# Side-chain edits in a minibinder against Streptomyces EspG

The binder covers a largely helical surface of the Streptomyces ESX secretion-associated protein EspG, rich in alanine and glycine and bordered by acidic side chains. The 77-residue binder meets it through helices 1 and 4. All structures and binding changes described here come from computation, not from laboratory measurement.

Target sequence: MRTVITVWPDGAEELRGWLLDAPELRGRIHRDEPATPRSGAMGPATDALIALLEPGGVAAVFAGATVAWVQSRRSNHTITVTRSDGSTIEITTRQTRNLSPQELAELAERLARPPEEDPPA

Starting binder sequence: DNYLKLSSDDYLLIIKYIFEFVANNKDYKKAKDDEKLFKKFLKDVVKYIEKKFGKGFDKKVIRFIERILKFIIKAAN

Predicted structure:
């Protein structure tokens, strides 16, 4: 399951380092930057990641770690997670600080659960 | 003694229980810089979740819980 993560206004590289603390995510979090990233100042080109997730523990680690990271930012950050079906989930630091533990868990579940991928009949 | 093989939904349910436990136990913030407290807190979290599942977890699941808990504690203000 290929998931694209953009981070605004910055911090994608910090998020990548944070996520790679988890052995389950090693080799699964890549920069969305195929060529020379900068020809002179375009830092936004490094603000996207690609996560190669599997249902279960990998996706769950990704979701929990991402929620914790955005919540930990000292200024408001916005993470936009685009799933393989093109659907998006937007998460902000402000949002995560205003959510109950139950609502935080539901947010993590949305991040980890594949779009439309129920166990097929 | 059971080999507990968790489904995808089980891992998400574990995350839910971790968030609930942390919200109800304010002491978790002290574990941010204290590895001894973290290990004690981890044991308490694991016991809590094992009660919810009715089974004991193997090392793989315990390491998953440890991973999530470390992220949550690191994020604490």
């Amino acid at each position: 399951m290929r998931t694209v993560i953009t981070v605004w206004p910055d911090g994608a590289e910090e998020l990548r380092g944070w996520l790679l603390d988890a052995p389950e995510l090693r080799g699964r979090i890549h920069r969305d930057e195929p060529a020379t990233p900068r020809s002179g100042a375009m830092g936004p080109a490094t603000d996207a990641l690609i996560a190669l997730l599997e249902p279960g523990g990998v996706a769950a680690v990704f979701a929990g770690a991402t929620v914790a990271w955005v919540q930990s930012r000292r200024s408001n950050h916005t993470i936009t997670v685009t799933r393989s079906d093109g659907s998006t989930i937007e998460i902000t630091t402000r949002q995560t600080r205003n959510l109950s533990p139950q609502e935080l868990a539901e947010l993590a579940e949305r991040l980890a659960r594949p779009p439309e991928e129920d166990p097929p009949a | 003694d059971n080999y507990l093989k968790l489904s995808s939904d089980d891992y998400l349910l574990i995350i839910k229980y971790i968030f609930e436990f942390v919200a109800n136990n304010k002491d978790y913030k002290k574990a941010k810089d204290d590895e001894k407290l973290f290990k004690k807190f981890l044991k308490d979290v694991v016991k809590y979740i094992e009660k919810k599942f009715g089974k004991g977890f193997d090392k793989k699941v315990i390491r998953f819980i440890e991973r999530i808990l470390k992220f949550i504690i690191k994020a604490a203000n």

All edits are in the binder. Each mutant is built on and compared with the reference, the best design up to that point.

## 1. Positions 12 and 16

Changing leucine 12 to tyrosine and lysine 16 to alanine, both in helix 1, greatly improves predicted binding. Tyr12 keeps target Glu109 and exchanges Ala112 for Ala60 and Ala108, plausibly because a flat ring lies well over small side chains. Ala16 only grazes target Ala105, where lysine packed. Credit cannot be divided, and both edits enter the reference.

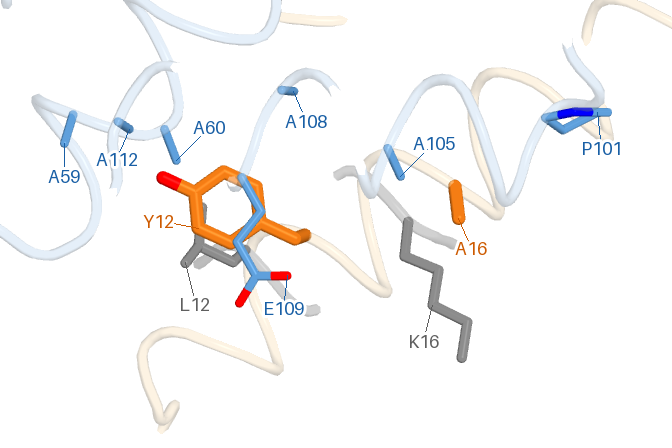
Leucine 12 to tyrosine and lysine 16 to alanine near target Ala60, Ala105 and Ala108, with old side chains gray, new ones orange and target residues blue. Dashes in these pictures mark polar contacts in a single prediction; only those that persist from model to model count as bonds in the text.

## 2. Positions 12 and 74

With tyrosine 12 to leucine and lysine 74 to tyrosine, predicted affinity comes out far behind the reference. Leu12 trades target Ala108 for Ala112. In helix 4, Tyr74 still packs on target Trp18 but cannot form lysine's salt bridge with Asp21. Either loss could contribute.

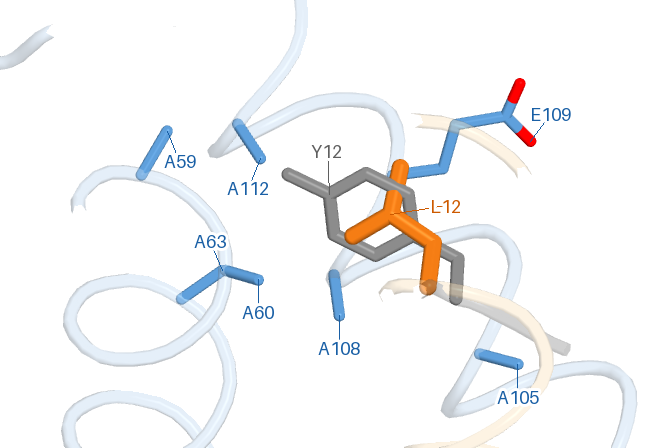
Tyrosine 12 to leucine near target Ala60, Ala108 and Ala112.

## 3. Positions 67 and 71

The mutant with arginine 67 to lysine and phenylalanine 71 to tryptophan appears to have much lower predicted affinity. In helix 4, Lys67 preserves the salt bridge to target Glu24 but leaves Ala22 and Val61. Trp71 hydrogen-bonds to the backbone of target Trp18 and loses Asp21; its larger ring may fit poorly.

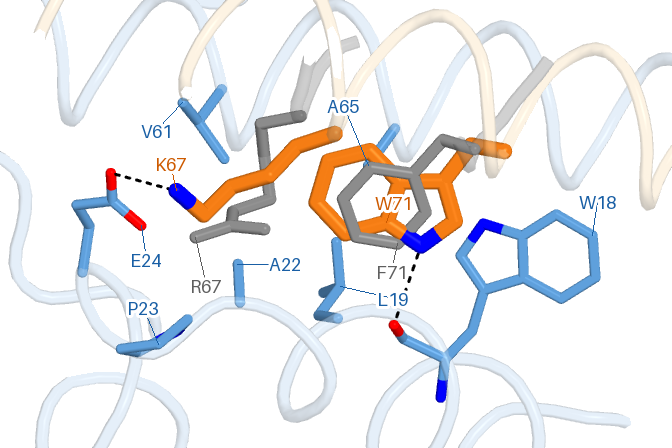
Arginine 67 to lysine and phenylalanine 71 to tryptophan near target Trp18, Ala22 and Glu24.

## 4. Positions 20 and 64

On changing glutamate 20 to phenylalanine and phenylalanine 64 to histidine, modelled binding worsens. Position 20 packs on target Pro101 either way. His64 keeps target Val61 and exchanges Ala60 for Glu24 and Gly57, while binder Tyr12 loses Ala60 and Ala108. A polar ring may suit this nonpolar patch less well.

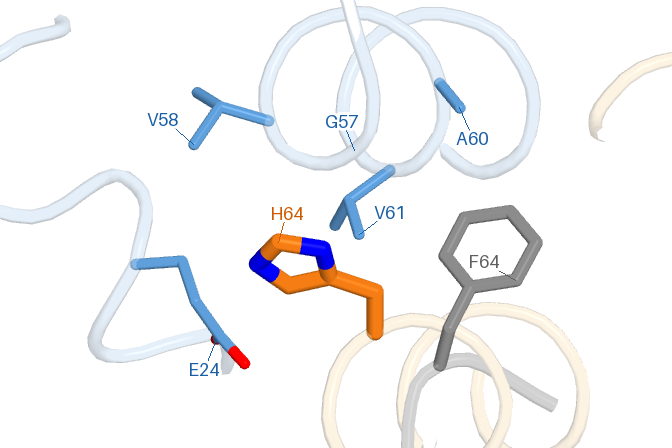
Phenylalanine 64 to histidine near target Glu24, Ala60 and Val61.

## 5. Positions 19 and 20

The computed affinity of the phenylalanine 19 to leucine, glutamate 20 to lysine mutant falls far short of the reference. The pose shifts: Leu19 moves from target Pro101 toward Ala68 and Gln71, and Lys20 hydrogen-bonds to the target backbone at Thr96, Arg97 and Leu99. These bonds apparently fail to compensate for binder Tyr11 leaving Gly56, Gly57 and Ala60.

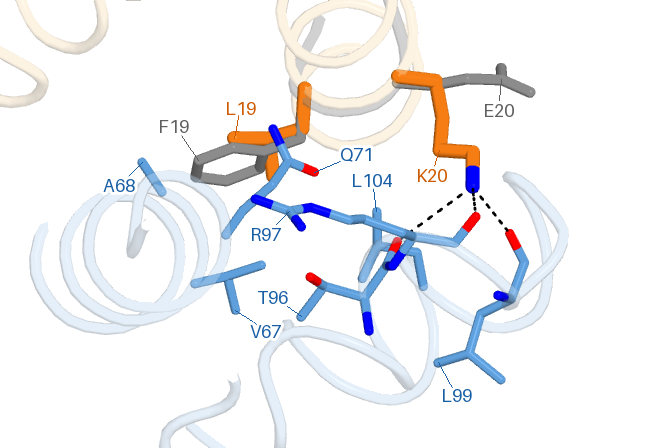
Phenylalanine 19 to leucine and glutamate 20 to lysine near target Gln71 and Arg97, with the old binder laid onto the new pose.

## 6. Positions 12 and 45

Tyrosine 12 to leucine with valine 45 to alanine seemingly lowers predicted affinity. Leu12 again gives up target Ala108 for Ala112. Position 45, in helix 3, has no stable target contact in either form, which points to the lost ring, although an effect on the binder's fold remains possible.

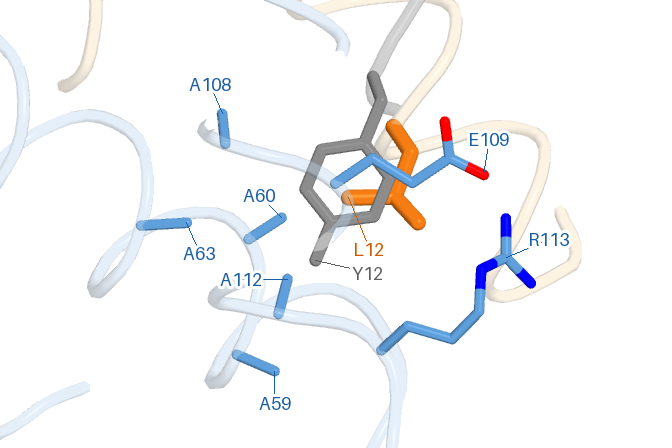
Tyrosine 12 to leucine near target Ala108, Glu109 and Ala112.

## 7. Positions 11 and 71

When tyrosine 11 to phenylalanine accompanies phenylalanine 71 to alanine, predicted binding worsens sharply. Phe11 retains tyrosine's packing on target Gly56, Gly57 and Ala60. Ala71 still touches target Trp18 and Ala65 but no longer reaches Asp21 or Ala22, making the vacated space the likelier cause.

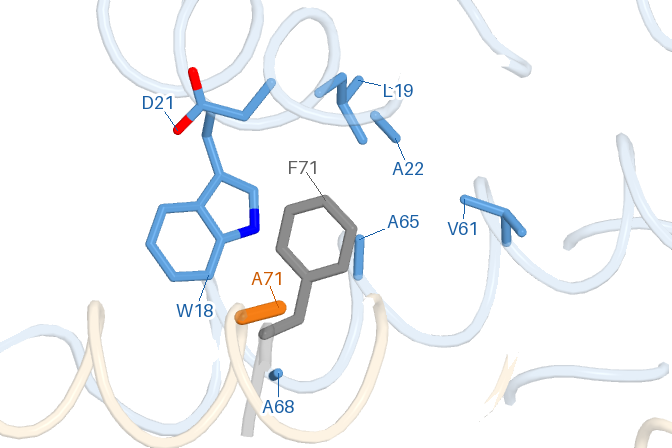
Phenylalanine 71 to alanine near target Trp18, Asp21 and Ala22.

## 8. Positions 11 and 20

With tyrosine 11 to isoleucine and glutamate 20 to glutamine, modelled affinity comes out about even, and the reference stands. Ile11 keeps only target Gly56, but binder Tyr3 and Leu4 now cover Gly57, perhaps compensating. Gln20 packs on target Pro101 as glutamate does, suggesting that the charge is dispensable.

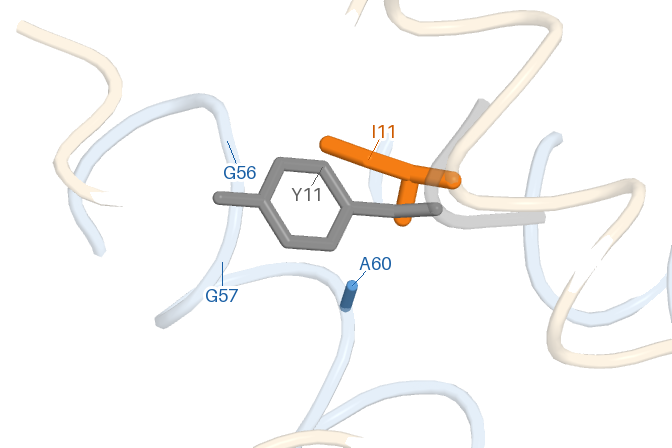
Tyrosine 11 to isoleucine near target Gly56, Gly57 and Ala60.

## 9. Positions 11 and 16

The tyrosine 11 to tryptophan, alanine 16 to leucine mutant has a predicted affinity far below the reference. Trp11 leaves the target glycines for Ala108, Glu109 and Ala112, while binder Tyr12 loses Ala60 and Ala108. Leu16 packs on target Pro101, Gln102 and Ala105, which alanine only grazes. The added bulk may displace Tyr12.

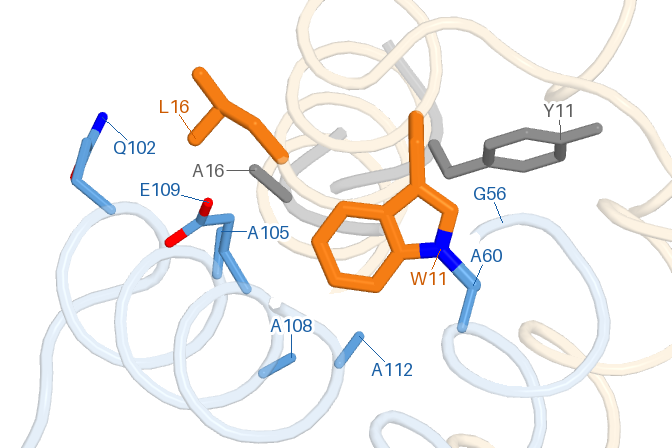
Tyrosine 11 to tryptophan and alanine 16 to leucine near target Ala60, Ala105 and Ala108.

## 10. Positions 12 and 75

Changing tyrosine 12 to isoleucine and alanine 75 to asparagine greatly weakens predicted binding. In the reference, Tyr12 lies over target Ala60, Ala108 and Glu109, and Ala75 against target Trp18 and Ala68. The mutant cannot be placed reliably on the target, so its contacts offer no explanation.

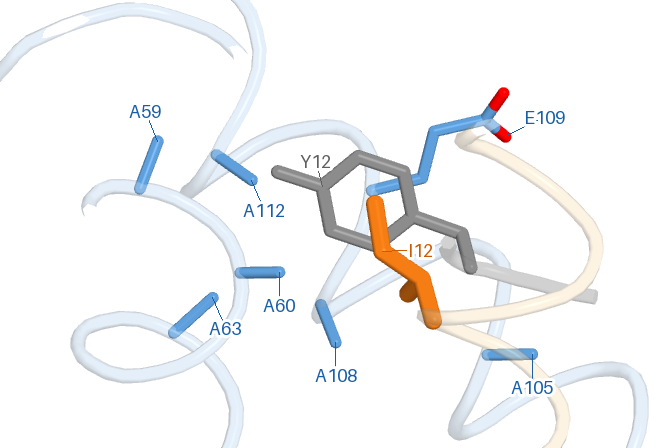
Tyrosine 12 to isoleucine near target Ala60, Ala108 and Glu109.

## 11. Positions 68 and 71

For isoleucine 68 to threonine with phenylalanine 71 to aspartate, computed affinity trails the reference widely. Thr68 loses isoleucine's light contact with target Ala60, Val61 and Gly64. Asp71 gives up target Asp21 and Ala22, and placing a carboxylate against nonpolar Trp18 and Ala65 probably carries a desolvation cost.

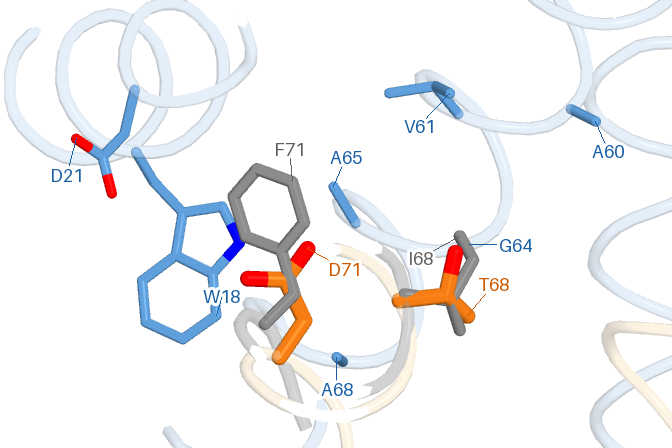
Isoleucine 68 to threonine and phenylalanine 71 to aspartate near target Trp18, Val61 and Ala65.

## 12. Positions 71 and 74

Phenylalanine 71 to tyrosine with lysine 74 to tyrosine appears to leave predicted affinity about the same, and neither is retained. Tyr71 preserves most of the ring's packing and hydrogen-bonds to the target backbone at Trp18, Leu19 and Ala22. Tyr74 forfeits the salt bridge to target Asp21, which is either minor or offset by these bonds.

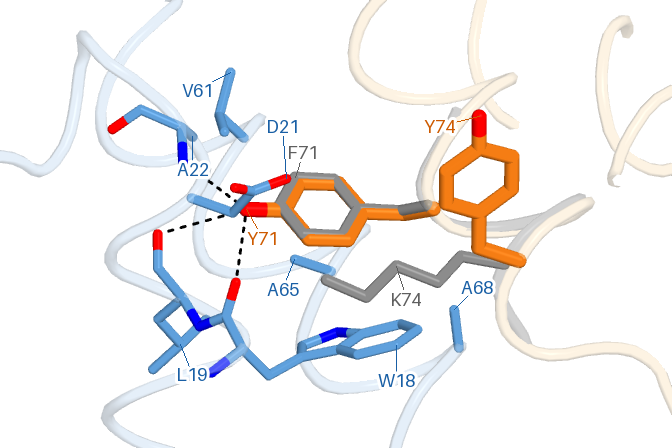
Phenylalanine 71 to tyrosine and lysine 74 to tyrosine near target Trp18, Asp21 and Ala22.

## 13. Positions 67 and 68

On changing arginine 67 to threonine and isoleucine 68 to methionine, modelled binding improves. Thr67 replaces the salt bridge to target Glu24 with a hydrogen bond, keeping Ala22 and Val61. Met68 packs on target Val61 and Gly64, which isoleucine only brushes; its flexible chain may better fill the space over glycine. The pair, whose effects are unseparated, joins the reference.

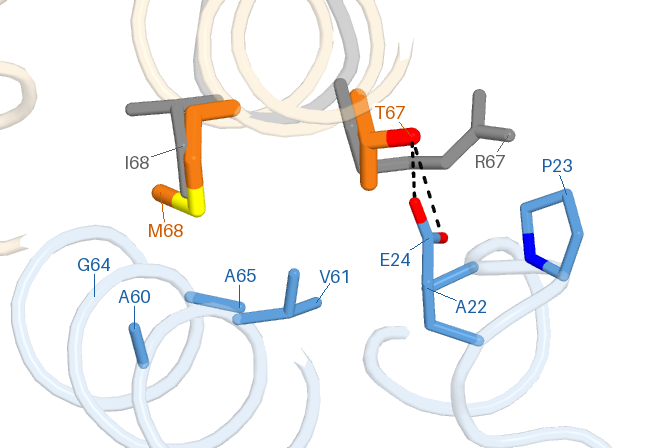
Arginine 67 to threonine and isoleucine 68 to methionine near target Glu24, Val61 and Gly64.

## 14. Positions 9 and 12

The predicted affinity of the aspartate 9 to asparagine, tyrosine 12 to leucine mutant comes out behind the reference. Asn9 removes a negative charge near target Glu109, but Leu12 loses target Ala60 and Ala108 while gaining Ala112. Any relief of repulsion seems too small to offset the lost packing.

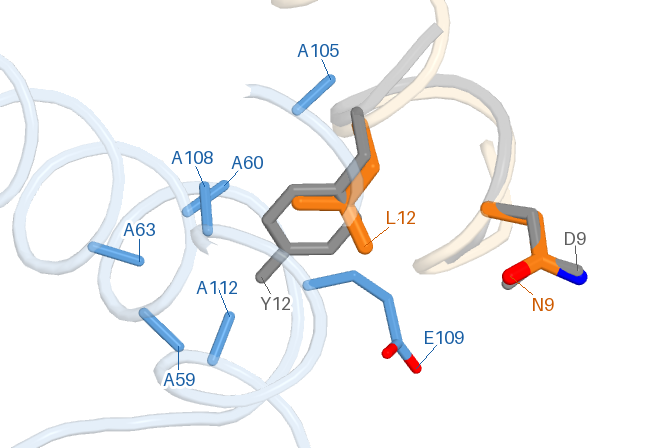
Aspartate 9 to asparagine and tyrosine 12 to leucine near target Ala60, Ala108 and Glu109.

## 15. Positions 11 and 71

With tyrosine 11 to asparagine and phenylalanine 71 to leucine, computed affinity is seemingly lower. Asn11 keeps target Ala60 but uncovers Gly56 and Gly57. Leu71, like alanine and aspartate, misses target Asp21 and Ala22, suggesting that hydrophobicity cannot replace the ring's reach.

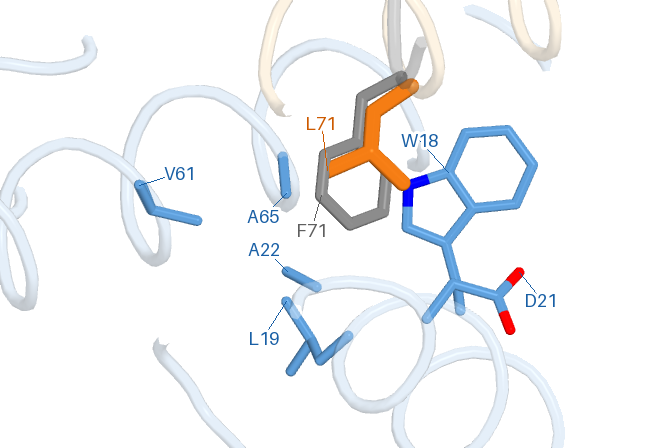
Phenylalanine 71 to leucine near target Trp18, Ala22 and Ala65.

## 16. Positions 12 and 75

When tyrosine 12 to histidine accompanies alanine 75 to tryptophan, predicted binding worsens greatly. His12 retains target Ala60 and Glu109 but misses Ala108. Trp75 leaves target Trp18, packs on Gln71 and Leu104, and hydrogen-bonds to Gln71. The smaller ring at 12 or the bulk at 75 could be responsible.

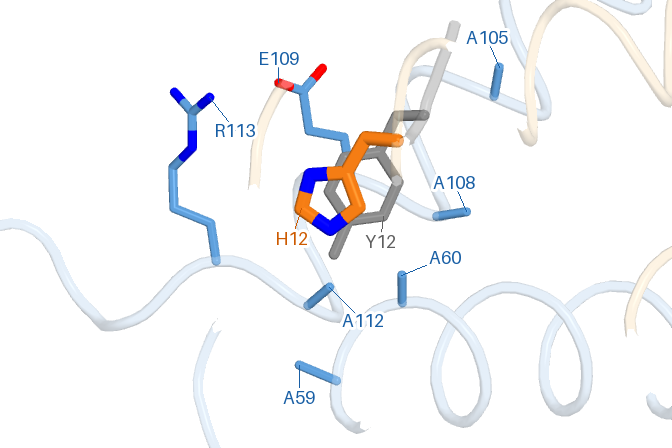
Tyrosine 12 to histidine near target Ala60, Ala108 and Glu109.

## 17. Positions 23 and 56

For alanine 23 to glutamate with glycine 56 to lysine, modelled affinity is roughly level with the reference, which stands. Glu23 reaches target Pro101, where alanine has no stable contact, but this peripheral packing apparently adds little. Binder position 56, in a loop, makes no lasting target contact in either form.

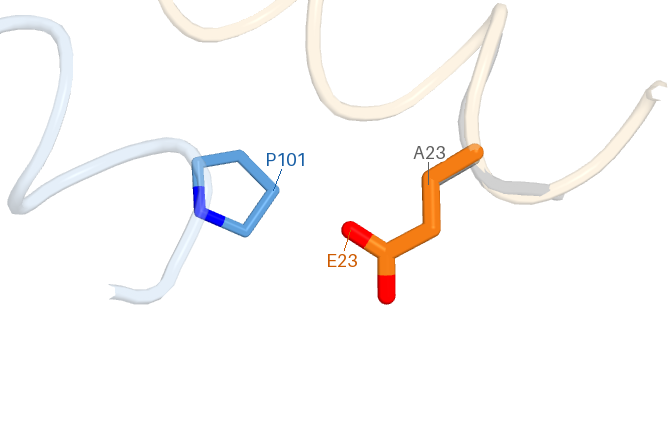
Alanine 23 to glutamate near target Pro101.

## 18. Positions 1 and 58

The mutant with aspartate 1 to serine and aspartate 58 to serine has a higher predicted affinity and becomes the reference. Neither loop position touches the target steadily before or after, so contacts do not explain the gain. Removing negative charge might help against an acidic target, but this is conjecture.

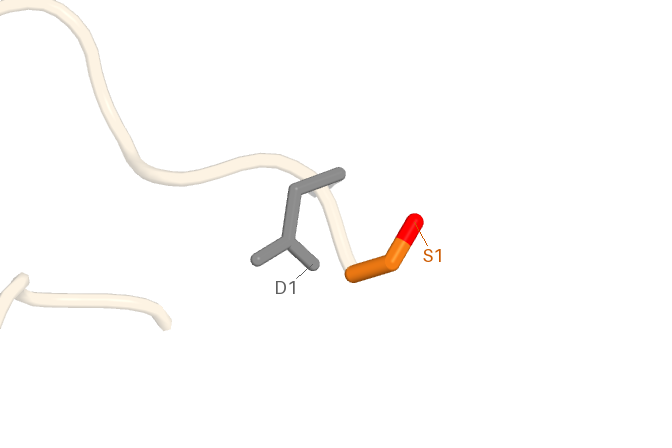
Aspartate 1 to serine, with the old binder laid onto the new pose and no target residue close enough to draw.

## 19. Positions 12 and 68

Changing tyrosine 12 to leucine and methionine 68 to isoleucine greatly worsens predicted binding. Leu12 exchanges target Ala60 and Ala108 for Ala112, and Ile68 keeps target Val61 but loses Gly64. A new salt bridge from binder Asp9 to target Arg113 apparently cannot offset reduced packing on both helices.

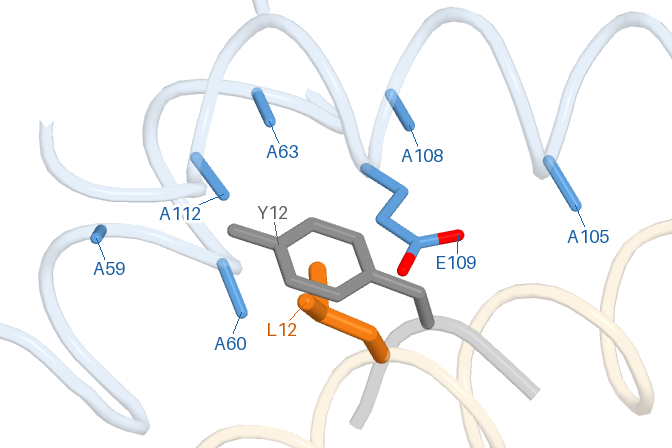
Tyrosine 12 to leucine near target Ala60, Ala108 and Ala112.

## The best design and what the target favors

The best design is mutant 18, which carries Ser1, Tyr12, Ala16, Ser58, Thr67 and Met68. It is predicted to bind far better than the starting design, with a confidently modelled interface.

Final binder sequence: SNYLKLSSDDYYLIIAYIFEFVANNKDYKKAKDDEKLFKKFLKDVVKYIEKKFGKGFSKKVIRFIETMLKFIIKAAN

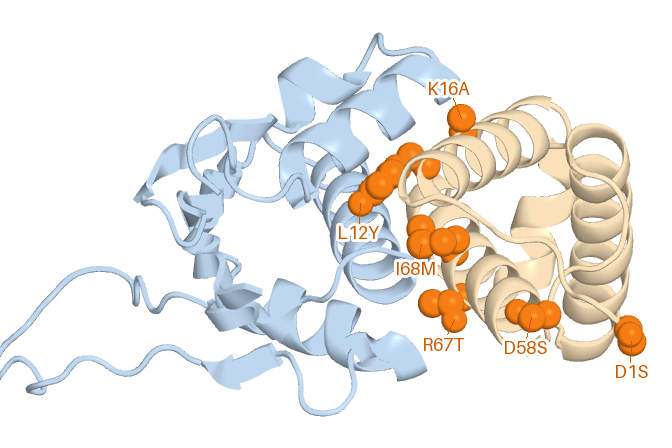
The whole final complex, with the target pale blue, the binder pale orange and side chains that differ from the start as orange spheres.

Because edits come in pairs, individual preferences remain inferences. The predictions favor aromatic rings laid over the target's small side chains. On binder helix 1, Tyr12 spans target Ala60 and Ala108, and every mutant replacing it fares worse. Tyr11, Ile15 and Phe19 extend this packing, with isoleucine apparently tolerated at 11.

On binder helix 4, the predictions favor phenylalanine or tyrosine at 71, against target Trp18, Ala22 and Ala65, and nonpolar Phe64 over Ala60 and Val61. Thr67, hydrogen-bonded to target Glu24, and Met68, over Val61 and Gly64, are favored as a pair. Positions 16 and 75 appear best left as alanine.

The predictions disfavor tryptophan at binder positions 11, 71 and 75, non-aromatic residues at 71, and edits that pull Tyr12 off its patch. New hydrogen bonds and salt bridges seldom appear to repay lost packing on this surface.